Side-chain changes in a nanobody modelled against a Streptomyces acyl carrier protein

The starting design was a 118-residue nanobody (VHH), modelled with all three CDR loops and part of its framework against an acyl carrier protein from Streptomyces. All structures and effects on binding reported here were predicted by computation, not measured in a laboratory. Residues are numbered sequentially along each chain rather than by an antibody scheme.

Target sequence: MSIPPEYLPDSIDQVDPAAVLAMVSEVLGIDVPVDGTFIGHGGDSFNAVVLIFRIHEAWGVEMDLLTVLNSTPNGIIQALNAALAEIQR

Starting design: EVQLQASGGGLVQPGGSLRLSCAASGIPVYAFNMSWYRQAPGKQREVVATIRTNAKTEYQDSVEGRFTISRDMAKNTVYLQMNSLKPEDTAVYFCNAYRRLRGVENYWGQGTQVTVSS

Folding the sequences together gives this model.
Amino acid sequence: MSIPPEYLPDSIDQVDPAAVLAMVSEVLGIDVPVDGTFIGHGGDSFNAVVLIFRIHEAWGVEMDLLTVLNSTPNGIIQALNAALAEIQR
Amino acid sequence: EVQLQASGGGLVQPGGSLRLSCAASGIPVYAFNMSWYRQAPGKQREVVATIRTNAKTEYQDSVEGRFTISRDMAKNTVYLQMNSLKPEDTAVYFCNAYRRLRGVENYWGQGTQVTVSS
């Protein structure tokens, strides 16, 4: 192998929080802060389904609808990282 | 139909600067470990810089302090800013996207030539 092993990790790293926050903001059409729940920022179930689809397209993970609706952006990041770790098992 | 298109190479004098671009389609750059590799004539391809999925950066010792890897999520593009260029940096530079999720995804772009000469 011509690529050094330290650049081919055996597990996926945690996601970049800025990427997830930007995605949430795009879906909701506002500049979303890290605080407050998806519903609290005006997100509805349609917005949540769109976000779930975009997360799946980016990371191959299917997020739970109720989790997305009731979580802060940081909570969504944590759930996404947990799901990615589960895939690695 | 994943494509990585590297550009921005050229001829530059020692001490000069170049900025390489790797425009990606078919994958989001922020979900992959994105790396720049280089290959000089008669030498093995070597990793130069990596920006990981968590945005942490790593550099080969010989380029640390001179090269900076970055990415632009809106343009889905990865950059390599190369400052204080030396003749030893002369090589074809390649963009790479790597991820181990359910399986290995490993994509390569075509190279762009960087020549540092007086």

In CDR1, P28, Y30 and A31 covered a largely nonpolar helical patch formed by target A19, M23, A58 and W59. CDR2 followed a target loop, with T53 and N54 making backbone hydrogen bonds to target D16 and Q14. Binder R52 and R71 formed salt bridges with target D13 and D16, respectively, while binder V47 and T50 rested on target Y7. CDR3 reached from target L8, P9 and D10 to A58, G60, I87 and Q88. Each candidate was made from the current lead, initially this design, and ranked against it.

The first candidate, R100T in CDR3, ranked far worse. The arginine had packed against target D10 and hydrogen-bonded through its backbone to target Q88, whereas the threonine version could not be placed reliably on the target. A long, positive side chain may suit this acidic neighbourhood better than a short, branched one. The starting design remained the lead.

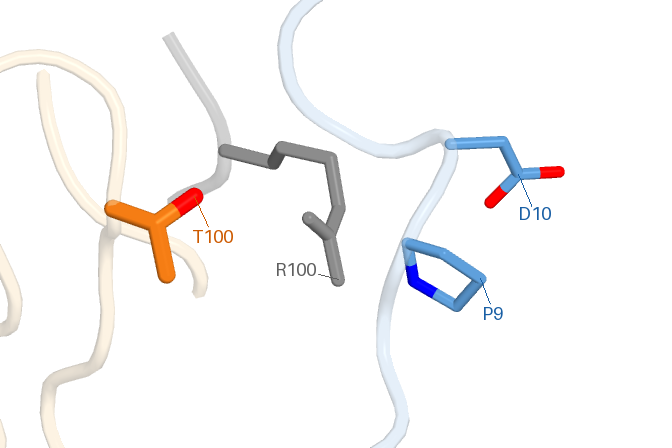
R100T near target P9 and D10, with the old side chain in gray, the new one in orange and target residues in blue. Here and below, any dashes link polar atoms that lie close in one sampled model; the text goes by what most predictions agree on, which may be fewer bonds.

N54D in CDR2 ranked better and became the current lead. The asparagine had contacted target D13 and Q14, including a backbone hydrogen bond to Q14. The aspartate only packed on Q14, while binder V47 gained contact with target E6. These contacts did not explain the gain, particularly as the change put a negative charge beside an acidic loop.

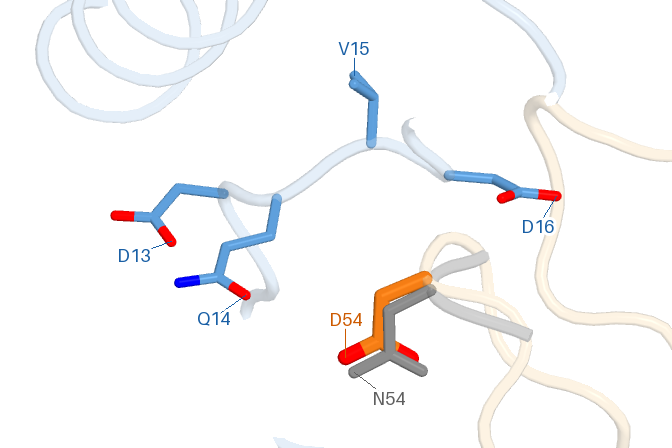
N54D beside target D13, Q14, V15 and D16.

Combining Y30F and N33H in CDR1 was also expected to help. The phenylalanine kept the tyrosine's contacts with target A19, A58 and W59 and also touched M23, a nonpolar setting with little obvious use for a hydroxyl. Binder N33 had made no consistent contact, but the histidine packed on target P9 and D13 and hydrogen-bonded to D13. Binder A55 and M73 also gained contacts with target D16 and A18, respectively. Either change could have produced the gain, and both were carried forward.

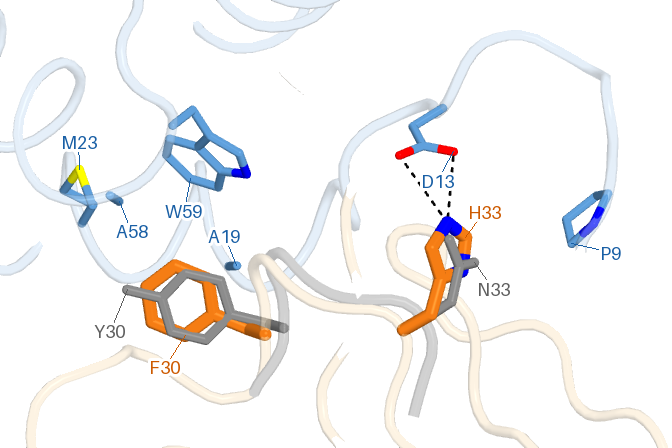
Y30F and N33H with target P9, D13, A19, M23, A58 and W59.

F30P with T53S ranked far worse, and the predicted pose became uncertain. Proline removed the aromatic ring from the nonpolar patch and would constrain the CDR1 backbone. Serine removed a methyl group from a residue that had hydrogen-bonded to the backbone of target Q14 and D16. Either could have unsettled the interface, and the pair was dropped.

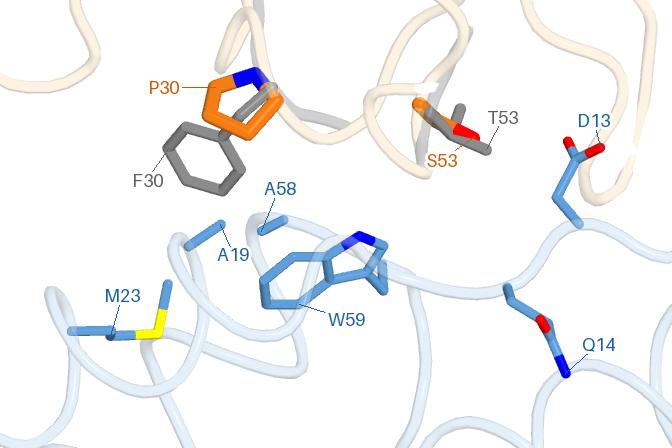
F30P and T53S with target D13, Q14, A19, M23, A58 and W59.

A large drop in rank followed T53Y with D54N. The tyrosine spread along target I12 to V15 and added hydrogen bonds to D13, but the asparagine only grazed the loop and lost the backbone bond to target Q14 that D54 made in the current lead. The pose shifted, and binder H33 no longer packed on target D13. The bulky ring may have gained its contacts at the expense of its neighbours.

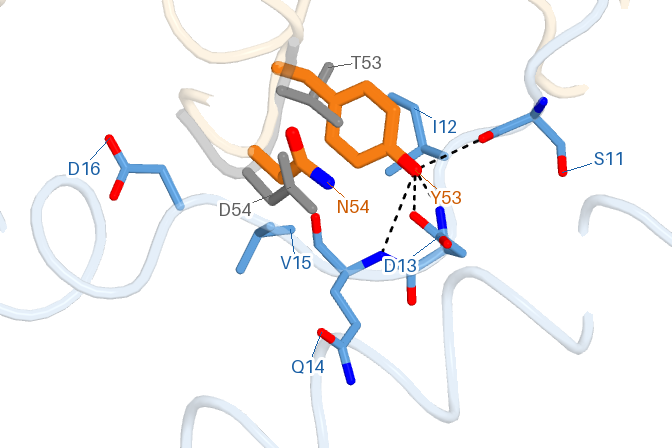
T53Y and D54N along target S11, I12, D13, Q14, V15 and D16.

H33N with T53N was expected to hurt considerably. Back as asparagine, binder position 33 lost target D13 and only brushed P9. Binder N53 reached target I12 and kept the backbone bond to D16, but neither it nor binder D54 remained hydrogen-bonded to target Q14. Both changes thus coincided with lost polar contacts, and their effects could not be separated.

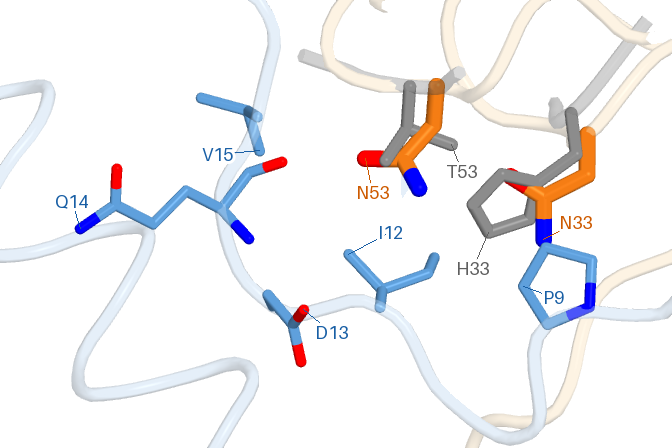
H33N and T53N with target P9, I12, D13, Q14 and V15.

The candidate carrying S35H and N96E ranked far worse. Neither binder position contacted the target consistently before or after, so the contacts offered no explanation. The added bulk or charge may have disturbed the nanobody's own packing beneath its loops.

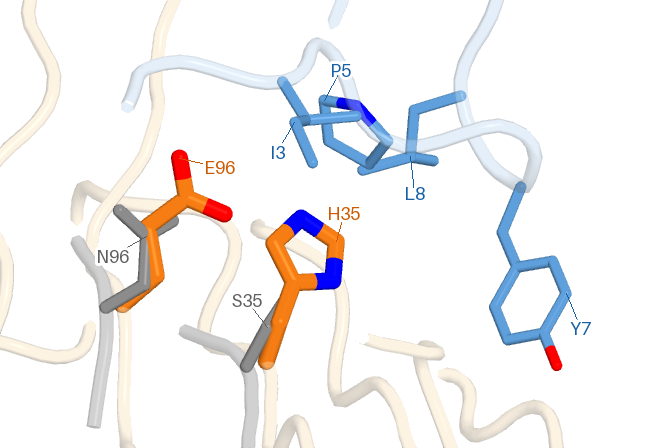
S35H and N96E with target I3, P5, Y7 and L8.

D54N with A55G ranked worse. The asparagine kept the aspartate's packing and backbone bond with target Q14, while glycine, lacking alanine's methyl group, lost most of the contact with target D16. That loss might have mattered, but the earlier gain from N54D alone suggested that its reversal contributed.

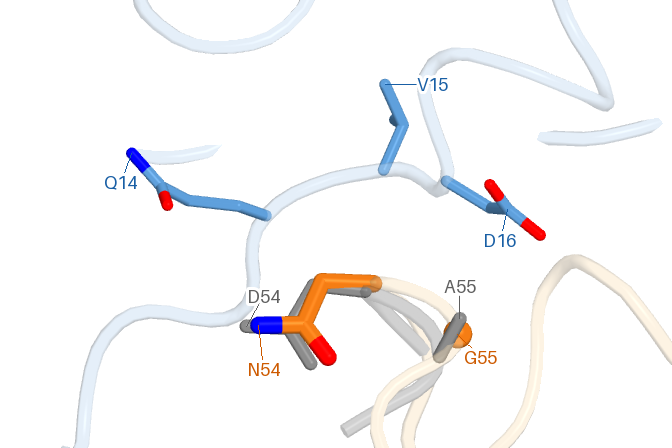
D54N and A55G beside target Q14, V15 and D16.

Restoring two starting residues, through F30Y and D54N, was likewise expected to hurt. Both kept the same target partners, although binder R100 lost its backbone bond to target Q88. The result again agreed with a preference for aspartate at binder position 54, without establishing whether phenylalanine was better than tyrosine at 30.

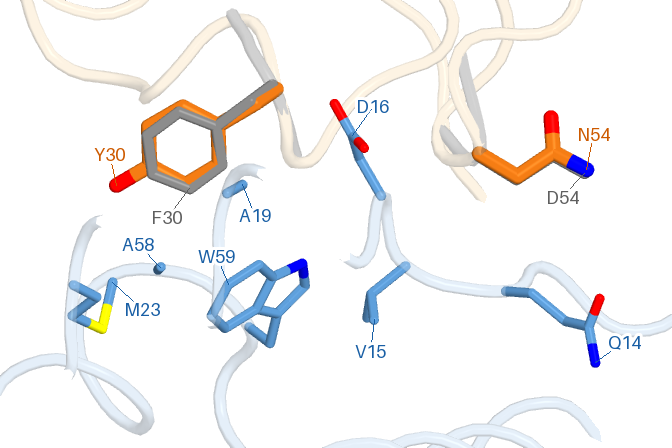
F30Y and D54N with target Q14, V15, D16, A19, M23, A58 and W59.

T50Y with R102V ranked far below the current lead. The tyrosine packed on target Y7, which the threonine had only skimmed in that lead. The valine gave up the arginine's hydrogen bond to the backbone of target G60 and its packing on I87. Crowding at binder position 50 and the shorter reach at 102 were both plausible causes.

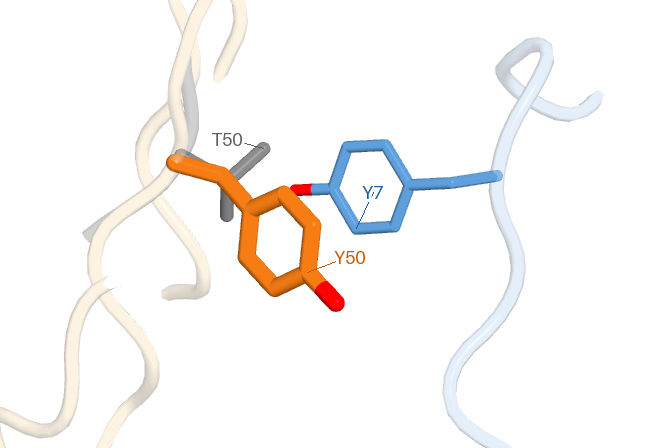
T50Y beside target Y7.

F30W with T53N also ranked far worse. The tryptophan contacted the same nonpolar patch as the phenylalanine. Binder N53 touched target I12 and bonded to the Q14 backbone but lost the bond to D16. Binder D54 came away from target Q14, and binder H33 stopped packing on target D13. As with the earlier T53N, the fit along this loop deteriorated, though the larger ring may have shared responsibility.

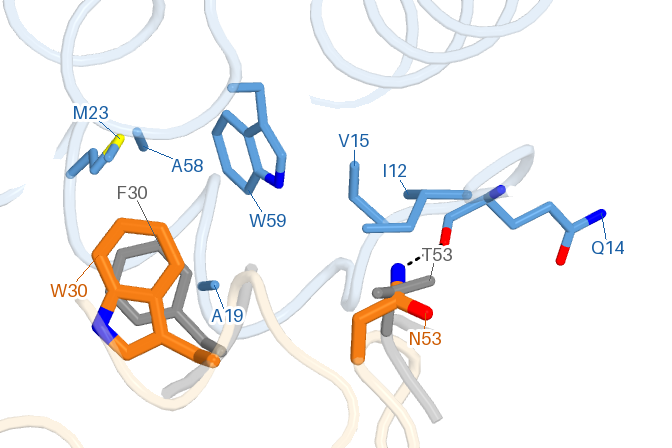
F30W and T53N with target I12, Q14, V15, A19, M23, A58 and W59.

R102Q alone left the rank about the same and was not adopted. The glutamine lost the hydrogen bond to target G60 and kept only marginal contact with I87. Those contacts therefore appeared dispensable, which cast more suspicion on T50Y in the earlier pair, although valine might be less well tolerated than glutamine.

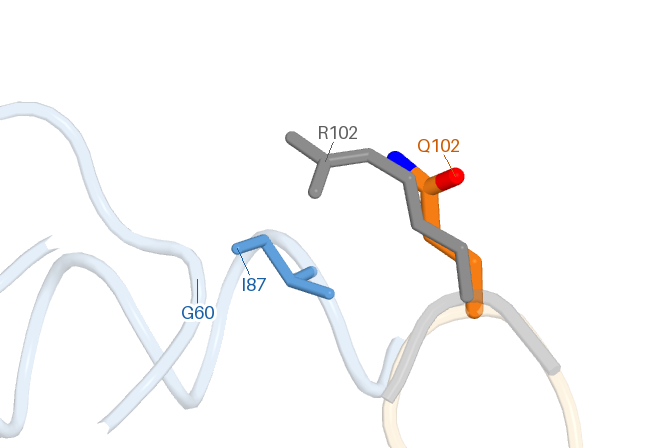
R102Q near target G60 and I87.

P28L with A55I was expected to hurt substantially. The larger side chains still packed on target A58 and D16, respectively, but the pose shifted. Binder R52 gained a salt bridge with target D13, while binder H33 lost both its packing and its hydrogen bond there. Extra bulk, or the loss of proline's rigidity, may have moved the binder off its earlier fit.

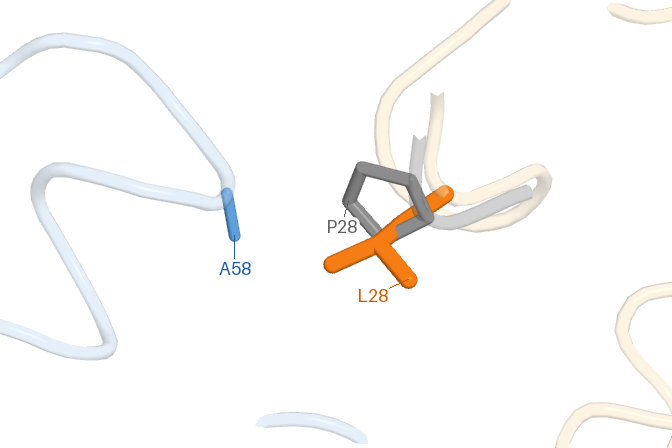
P28L beside target A58.

E58V with N106D ranked better, and the pair formed the new lead. Binder V58 packed on target Y7, which the glutamate had scarcely reached. A nonpolar side chain plausibly suited that ring while removing a negative charge near target E6. Elsewhere, binder H33 gained packing on target L8, V47 on target P4, and R52 bonded to the backbone of target E6. Binder position 106 only skirted the target's N-terminus, at S2 and I3 before and M1 after. The contacts pointed toward E58V, but neither change was tested alone.

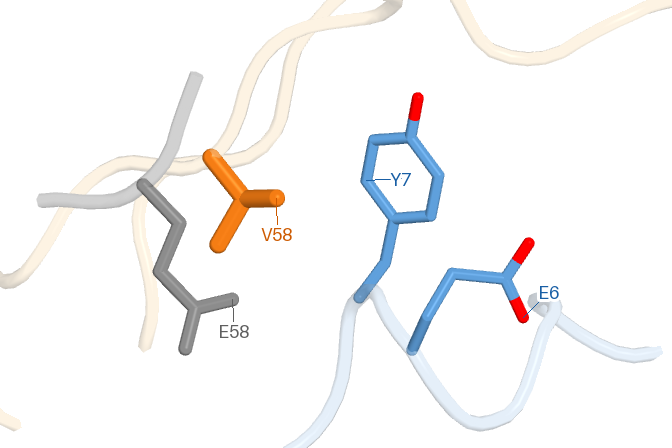
E58V with target E6 and Y7.

A55G on its own made little difference to the rank and was not kept. As before, glycine lost most of alanine's contact with target D16. This suggested that D54N had caused the decline when the two were paired, although the lead had since changed.

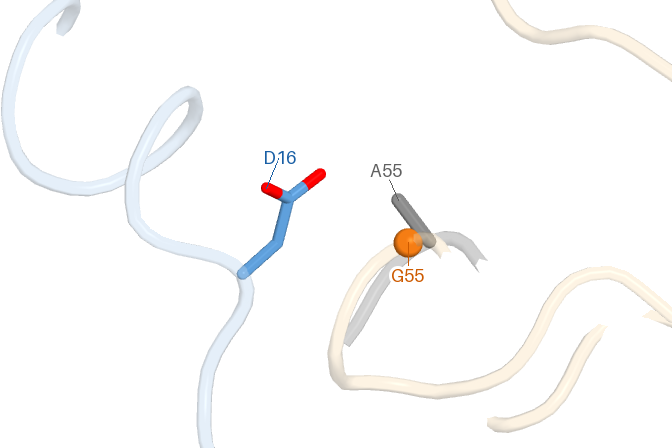
A55G beside target D16.

Y98R in CDR3 ranked about level with the current lead. The tyrosine had packed on target I3 and L8, whereas the arginine contacted P9, formed a salt bridge with E6 and bonded to the Y7 backbone. The pose shifted, undoing the contacts that binder H33, V47 and R52 had gained in the current lead. Gains and losses appeared to cancel, and tyrosine was retained.

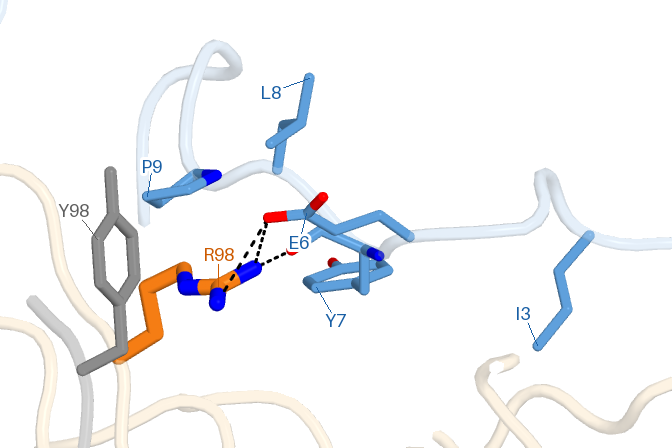
Y98R with target I3, E6, Y7, L8 and P9.

T50S was expected to hurt. Without threonine's methyl group, the side chain hardly reached target Y7, and binder R52 lost its packing on target L8 and its bonds to the backbone of target Y7 and L8. The methyl group probably helped seat this target segment against CDR2.

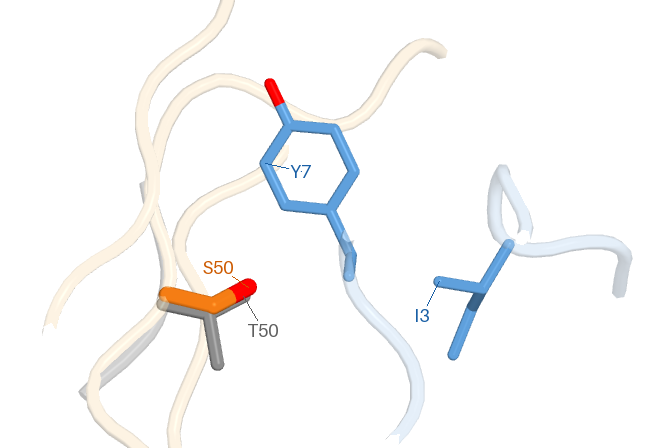
T50S with target I3 and Y7.

With T50V, the rank was essentially unchanged, and threonine stayed. Valine, similar in shape but lacking the hydroxyl, preserved the packing on target Y7. Binder R52, Q60 and Y98 lost contacts with target E6, Y7 and L8, respectively, at no clear cost. Together with the serine result, this suggested that a branched shape mattered more here than a hydroxyl.

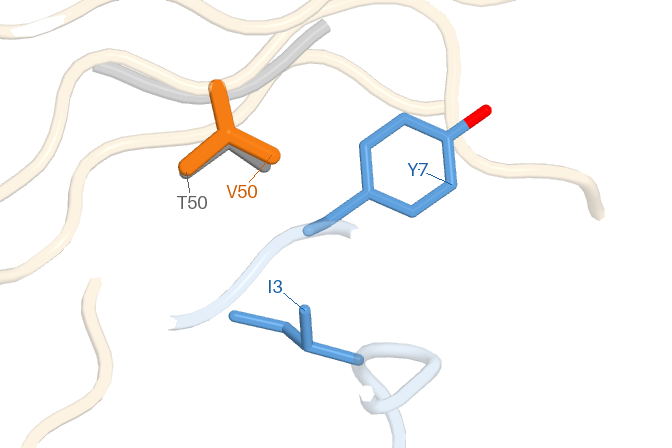
T50V with target I3 and Y7.

The best design overall carried Y30F, N33H, N54D, E58V and N106D. It ranked far better than the starting design, and its interface was predicted with confidence.

Final design: EVQLQASGGGLVQPGGSLRLSCAASGIPVFAFHMSWYRQAPGKQREVVATIRTDAKTVYQDSVEGRFTISRDMAKNTVYLQMNSLKPEDTAVYFCNAYRRLRGVEDYWGQGTQVTVSS

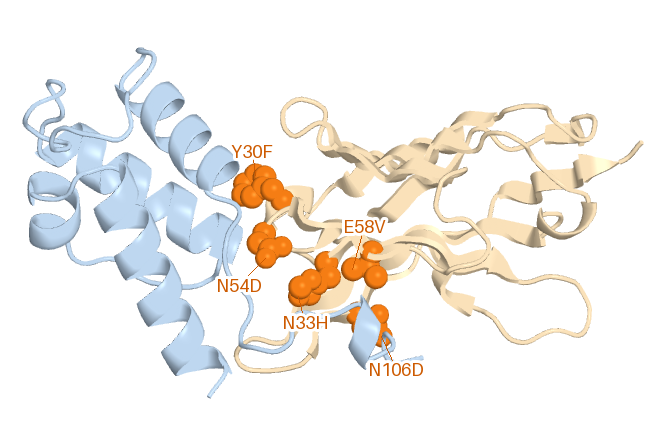
The final complex, with the target in pale blue, the binder in pale orange and side chains that differ from the start as orange spheres.

For this target, the predictions favored an aromatic residue such as binder F30 on the patch of target A19, M23, A58 and W59, flanked by the compact P28 and A31. Around target Y7, they favored small, branched side chains: threonine or valine at binder position 50, and valine at 47 and 58, with R52 bonding to the adjoining target backbone. Along target D13 to D16, the preferred arrangement had binder H33 bonded to D13, T53 and D54 paired with the loop's backbone, and R71 forming a salt bridge with D16. Of these, only the residues at 50 and 54 were tested singly. Binder positions 55, 98 and 102 each tolerated a substitution.

The predictions argued against serine at binder position 50, asparagine at 54 and threonine in place of R100, even though R100 had no steady contact in the final model. Every replacement of binder T53 ranked far worse, as did proline or tryptophan at 30 and added bulk at 28, 35, 50 or 55, though each came with a second change. Overall, the predictions favored side chains that preserved the fit along the target's loops over larger ones that simply touched more of them.